# Tuning a minibinder against a methyltransferase domain

The target was a methyltransferase type 12 domain-containing protein, possibly just one domain of it. Its binding site consisted mostly of loops, where charged residues lay alongside a few aromatic and aliphatic ones.

Target sequence: MENNKQYLEIVNHYEDCLAKHGDTHLGVDWPNLQDVLIRYQVMLDVIREGKSSTISLLDFGCGTSQLYDYIQKNFFSQIIYYGLDISPKYIEVAQNKYPHLQFYCLDVLIDDSKMPESDYVVMNGVFTEKRGLTFEAMWHYFQQLILKVFSKAHRGIAFNVMSKQVDWEREDLFHLSMDLLASFLKKNISRHFVFRHEYGLYEYTVYVYKSPR

Starting minibinder, 93 residues: MSREEVLEALRRLYREFRELMEEKSKESLREFMEAVEEELRSFPPDVRELYYEKMRRVQNAGVYSEHENFEESLEAIAEAFEEVIEELEEEER

This is the structural model for those sequences.
């Protein structure tokens, strides 16, 4: 398998969106604001602890940190937030917006030495677009990244992918079989997972935990 | 495929879509869009990228079924086809 960073095609696409649209839902390539908010809540639902508990959360692929906008608006004051993105352009915007927060500009597939550990990691929109990558290349990228990220999470991770249970599939999106994913997770990651496919979008979100509930 | 062949294919697909719009059948739409995705595999990568850029609104229309109705989805698809064809026609001038 090549280490030639084909996944950077995906990064370039998002940087183009940011350049055209700024720090908006379109600038992170998401055209419907209500659906964005649904996705943020679904990501945060990975947290098993009650709102009075203090937990740390890494926003992996944070973009311009719009998840943190949502956290602040909804009074999740017990979350210690870290943001991580491979794109310096996104991190610059996020850091300027939130000077007091800790952000990391890393390609963790090259060097994960500065990637923080946290109670939970959320990966919102990291795996939904595959652009021009083949399914096999995207699947390999996904597997490598999940292995790395799960090792840095003390309690669990959340991520979304496009569903195969849709009206039609798009070649530029990562439509991932639940059976294929479940087999990978059980064999290599953890058998303690939840699939959520009920919130009115053609994606699904997966929570993967270090321990049973 | 040459640009001329791509434009001819897109114009044919658009014409077929316009006929389908009169039928207003979700099953016919699904079948048509599946056929489009298959045909796109033979298109040059830059044309596929342009197509998906213009179809982004359509993707969300299909994903956000509770926020959009079927007729709005048909109009979005028609507009996206028109924009792809227009952009490629301008490149050929």

At the start, the binder's second and third helices and the loop after them lay against the target's loop from D167 to L173, with further contacts to target D29, P31 and R131. Each variant was made from the best design so far, called the parent sequence, and every swap was in the binder. All structures and changes in binding were computed, with none measured at the bench.

## Variant 1

Introducing L29->R, E37->W and Y64->W was predicted to lower binding sharply. In the parent sequence, L29 had rested on target W168, while E37 lay against target E169 and R170 and hydrogen-bonded to the backbone of E171. Binder Y64 had no regular partner. The variant could not be placed reliably, but losing a hydrophobic contact and a hydrogen-bond acceptor was a plausible cost.

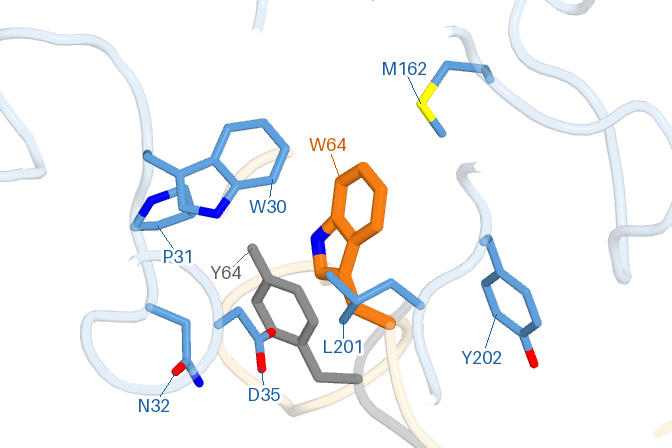
Y64->W overlaid on the earlier pose, with the old side chain gray, the new one orange and target residues, including P31, N32 and Y202, blue. These views use one predicted model apiece and draw its polar contacts as dashes; the discussion ignores those that don't recur across predictions.

## Variant 2

The swaps were R41->L, N60->E and G62->L, and the modelled hold on the target was far looser. Binder R41 had formed a salt bridge with target E171, which leucine cannot do. Binder N60 had touched target P31, and binder G62 had no lasting contact. With no dependable structure, the damage could not be assigned to one swap.

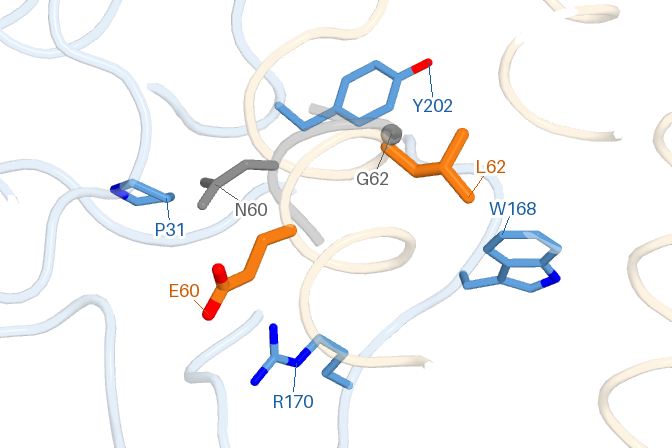
N60->E and G62->L with target P31, W168, R170 and Y202.

## Variant 3

With R30->H and G62->M, the target was expected to be held much more weakly. Binder R30 had leaned on target D167, an acid better suited to arginine than to mostly neutral histidine. No clear binding mode emerged, though replacing glycine may also have restricted the binder's loop.

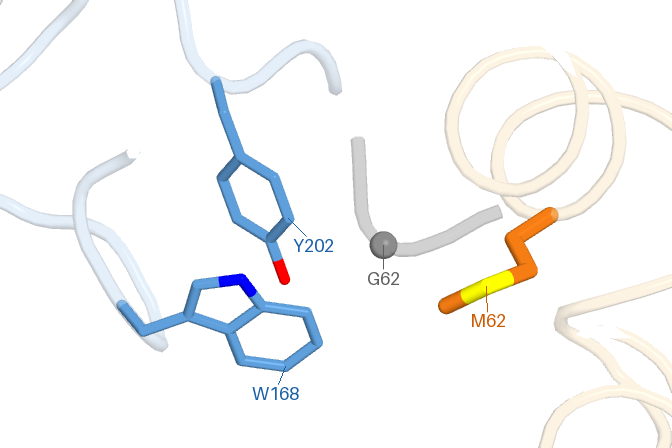
G62->M overlaid on the earlier pose, with target W168 and Y202.

## Variant 4

Introducing L29->F, E34->K and Y52->K greatly lowered predicted binding. Binder L29 had contacted target W168, and binder E34 had only grazed target D167 and W168. Binder Y52 had lain across target R170 and D172. The new arrangement was uncertain, but lysine would remove that broad ring and bring positive charge near the arginine.

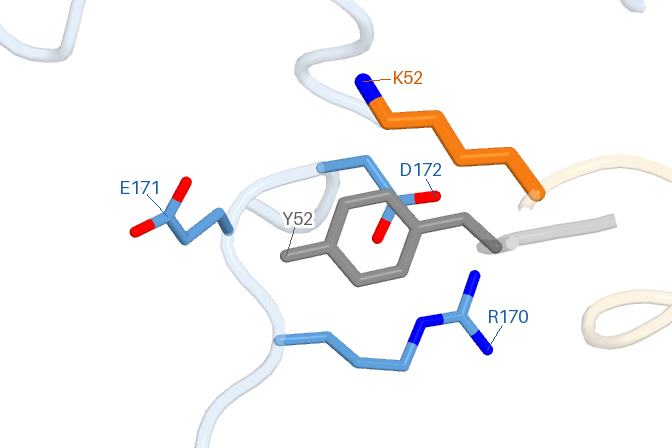
Y52->K with target R170, E171 and D172.

## Variant 5

The change was M33->H, R41->M and E49->R, and the computed grip was much looser. Binder M33 had sat against target W168, while binder R41 and E49 had formed salt bridges with target E171 and R131, respectively. No trustworthy pose resulted. Neutralizing one charge and reversing the other probably spoiled both pairings.

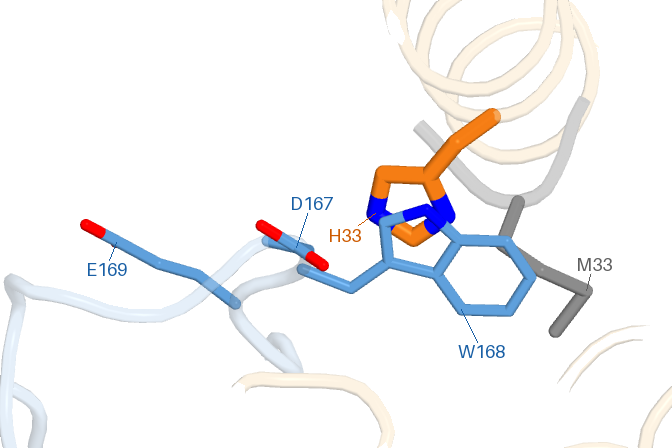
M33->H with target D167, W168 and E169.

## Variant 6

Had R41->S, V58->W and V63->Y been adopted, the predicted hold would have been weaker. Serine could not reproduce binder R41's salt bridge to target E171. Binder V58 had met target W168 and binder V63 had brushed target Y202, so larger rings may have crowded the loop, although their placement remained unresolved.

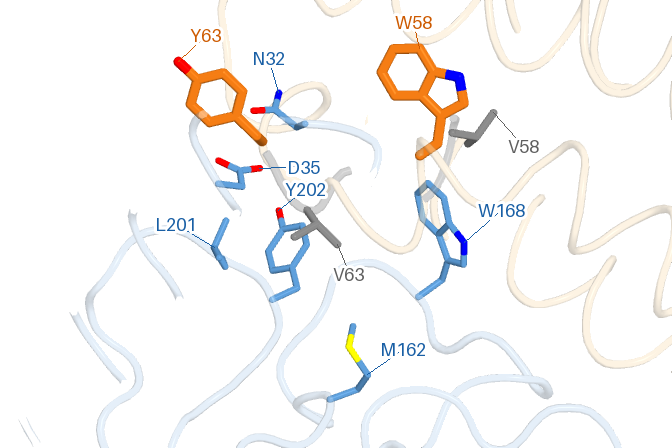
V63->Y and V58->W overlaid on the earlier pose, with target residues including M162, W168 and Y202.

## Variant 7

Introducing E19->R, Q59->E and V63->L lowered predicted binding. Binder Q59 had rested against target R170 and L173, binder V63 had skimmed target Y202, and binder E19 had no consistent contact. A new charge beside the target's leucine may have been unfavorable, but the complex was too uncertain to tell.

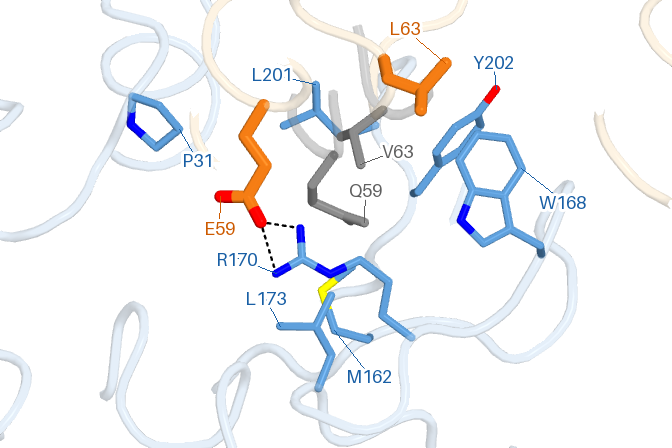
Q59->E and V63->L with target residues including R170, L173 and Y202.

## Variant 8

The swaps were M33->L and R56->I, and the modelled hold was far looser. Binder R56 had formed a salt bridge with target D29, impossible for isoleucine. Branched leucine may also have fitted target W168 less well than flexible methionine. There was no reliable pose to distinguish these explanations.

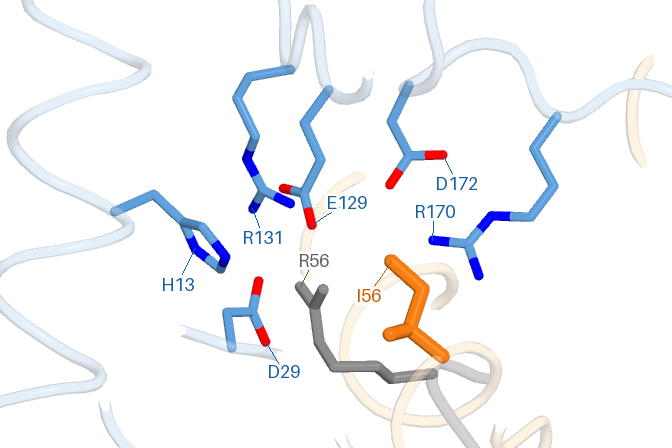
R56->I overlaid on the earlier pose, with target residues including D29, E129 and R131.

## Variant 9

With Y52->R, E53->R and V63->L, the target was expected to be held much more weakly. Binder E53 and V63 had been marginal contacts, near target K20 and Y202. The binder found no settled position. As in variant 4, a positive side chain replaced the ring beside target R170, suggesting lost packing or repulsion.

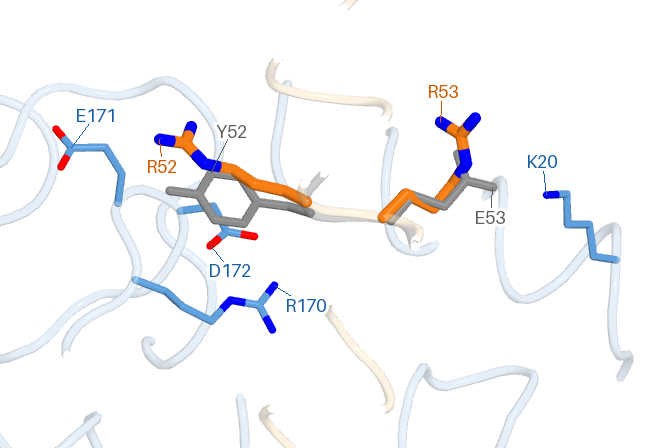
Y52->R and E53->R with target K20, R170, E171 and D172.

## Variant 10

Introducing R30->H and S65->D was predicted to weaken binding. Binder R30 had contacted target D167, while binder S65 had scarcely reached target Y202. The pose was unresolved, but a second setback involving histidine suggested that arginine suited position 30 better. The starting design remained the parent sequence.

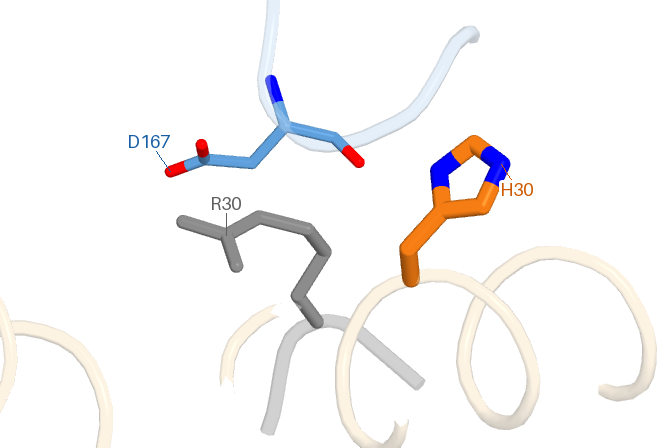
R30->H with target D167.

## Variant 11

The change was E34->K and A61->G, and the computed grip was tighter. Binder A61 had lacked a stable contact, whereas G61 made a backbone-to-backbone hydrogen bond with target W168. Binder K34, like the glutamate before it, only grazed target D167 and W168. Binder Q59 traded target R170 for Y202, and binder N60 left target P31.

Glycine may have let the loop settle against the target's backbone, and lysine may have suited the acidic surroundings, but neither was tested alone. Both entered the parent sequence.

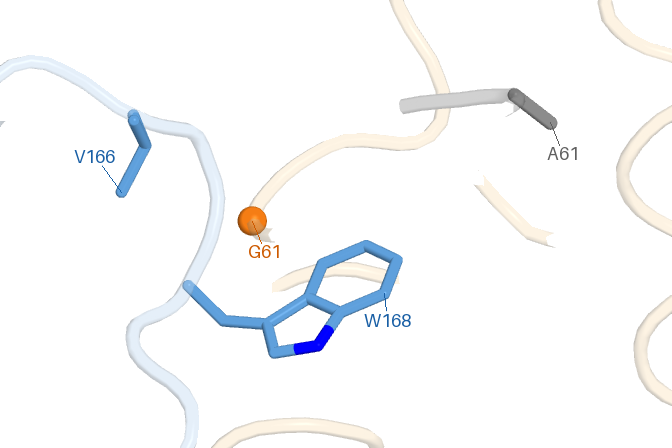
A61->G with target V166 and W168, the old binder overlaid on the new pose.

## Variant 12

With N60->G, V63->L and E66->D, the target was expected to be held more tightly. Binder N60 had by then packed against target M162 and L173, while G60 only brushed these and their neighbors. Binder L63 kept valine's contact with target W168 and its backbone hydrogen bond to target D167, and added another to target Y202. Position 66 had no steady partner before or after.

A more pliable loop may have improved backbone pairing enough to offset the lost packing. All three swaps were carried forward.

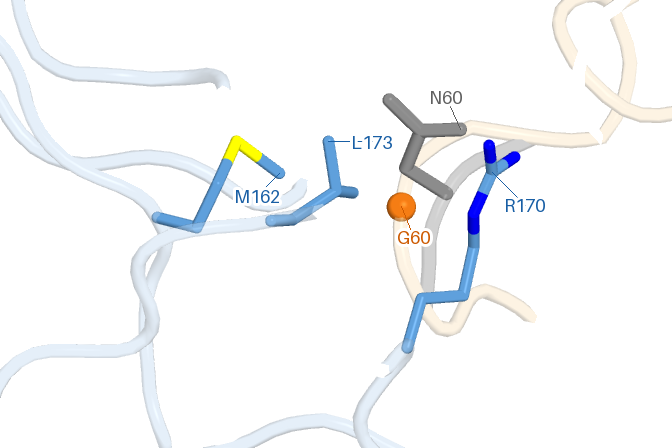
N60->G with target M162, R170 and L173.

## Variant 13

Introducing E53->M, G61->A and L63->F left predicted binding about the same. Binder A61 kept the backbone bonds to target D167 and W168 and added packing on V166, so glycine was not essential there in this setting. Binder F63 preserved leucine's contacts and also leaned on target D167, while binder M53 stayed peripheral.

Binder R56 gained contacts with target H13, D29 and E129, but binder V58 lost its packing on target W168. Gains and losses may have balanced, and the parent sequence was retained.

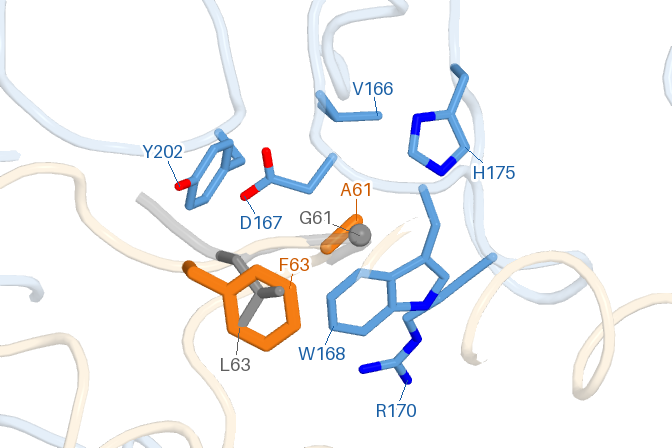
G61->A and L63->F with target residues including V166, D167, W168 and Y202.

## Variant 14

The swaps were Q59->I and G62->A, and the modelled hold was far looser. Binder Q59 had only skimmed target D35, R39 and Y202, and binder G62 had done likewise at target D167, W168 and Y202. Such light contacts did not explain the loss, and the variant had no credible pose. Loop shape may have mattered, since every replacement of G62 had accompanied a large decline.

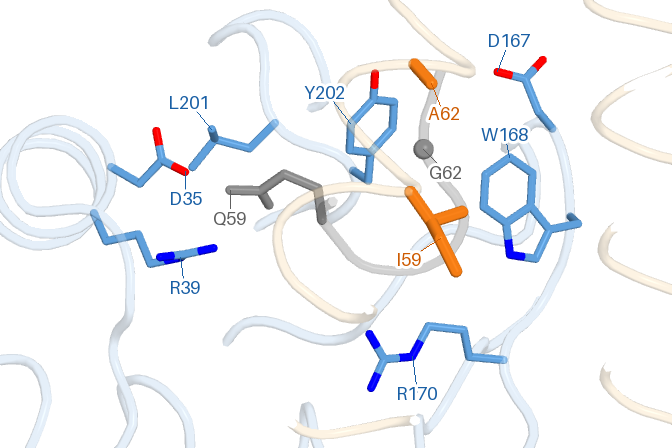
Q59->I and G62->A overlaid on the earlier pose, with target residues including D35, W168 and Y202.

## Variant 15

With Y52->N, R56->S and Q59->Y, the target was predicted to be held much more weakly. Binder N52 hydrogen-bonded to target D172 but lacked tyrosine's packing on target R170. Binder S56 hardly reached target P31, where arginine had rested, and binder Y59 only grazed target Y202.

Binder M55 also lost its backbone bond to target R170, and binder Y64 its packing on target Y202. The new hydrogen bond apparently could not repay these losses, and the swaps were dropped.

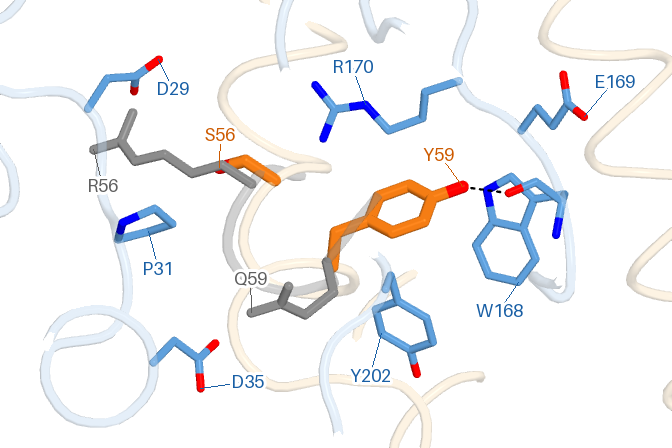
Q59->Y and R56->S with target residues including P31, R170 and Y202.

## Variant 16

Introducing S25->D, E68->M and S73->T raised predicted binding. None of these positions, the first two in loops and the last in the fourth helix, had a persistent target contact before or after. Binder L63 even lost its backbone bond to target Y202, and binder Y64 its packing there. The contacts therefore did not explain the gain. This variant became the parent sequence.

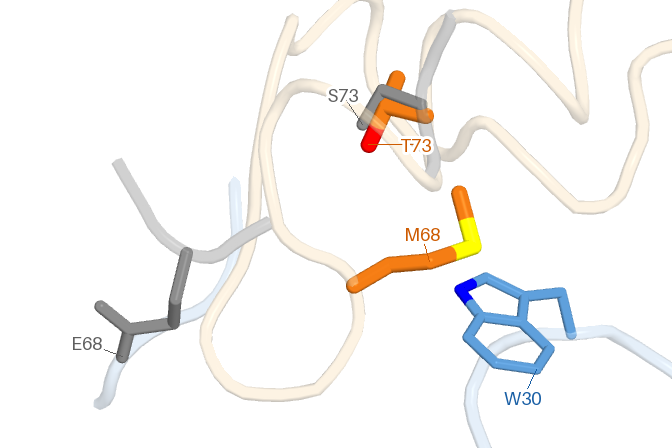
E68->M and S73->T with target W30, the old binder overlaid on the new pose.

## Variant 17

The change was L63->Y, H67->V and M68->Y, and the computed grip was much looser. Binder L63 had packed against target D167 and W168, with a backbone bond to the former, but Y63 merely brushed target Y202. Binder V67 lost histidine's faint contacts with target N32 and D35. Binder Y68 newly bonded to the backbone of target G200 and lay against Y202.

The binder shifted, and its E37 and G61 lost their contacts with target W168. Phenylalanine had been tolerated at position 63, so ring size alone was an unlikely cause. The added hydroxyl or the new pull of Y68 may have displaced the loop.

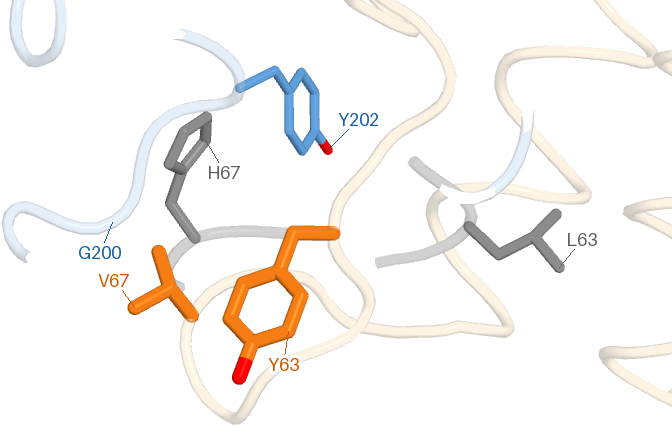
L63->Y and H67->V with target G200 and Y202, the old binder overlaid on the new pose.

## Variant 18

With R41->F, V58->E and Y64->N, the target was expected to be held far more weakly. Binder F41 still touched target E171 but could not form the salt bridge. Binder E58 lost valine's packing on target W168 and its backbone bond to target R170, only grazing D35. Binder N64 kept the backbone bond to target Y202. New contacts from binder S65 and D66 to target Y202 and G200 seemingly could not compensate.

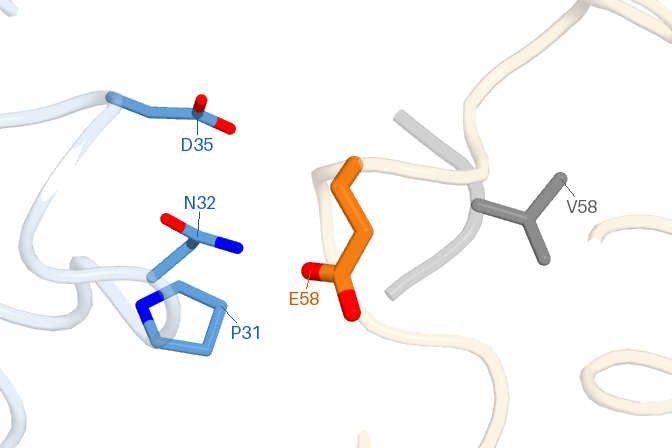
V58->E with target P31, N32 and D35, the old binder overlaid on the new pose.

## The final design and what the target favored

Variant 16 was the best overall, with far better predicted binding than the start. It carried S25->D, E34->K, N60->G, A61->G, V63->L, E66->D, E68->M and S73->T.

Final sequence: MSREEVLEALRRLYREFRELMEEKDKESLREFMKAVEEELRSFPPDVRELYYEKMRRVQGGGLYSDHMNFEETLEAIAEAFEEVIEELEEEER

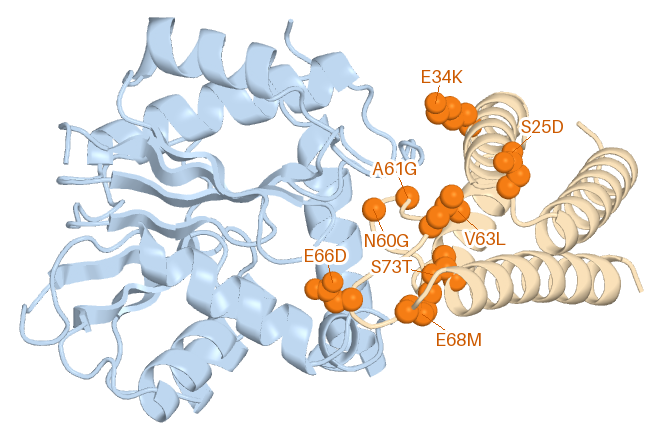
The whole final complex, with the target pale blue, the binder pale orange and side chains that differ from the start as orange spheres.

The predictions favored surrounding target W168 with hydrophobic side chains at binder positions 33, 58 and 63. They also favored complementary charges, with binder R30, R41 and E49 facing target D167, E171 and R131. Binder E37 and Y52 supplied a carboxylate and a phenolic ring that lay against target R170 and bonded to the backbone of target E171.

Backbone hydrogen bonds completed the interface: binder M55 and V58 to target R170, binder G61 to target D167 and W168, binder L63 to target D167, and binder Y64 to target Y202. The favored loop had glycines at positions 60 to 62, although alanine was tolerated at 61.

The predictions disfavored variants that removed the salt bridges, replaced binder Y52, R56 or G62, put a charge at position 58, or traded contact with target W168 for contact around target G200 and Y202. Because swaps always came in groups, each single-position preference remained an inference.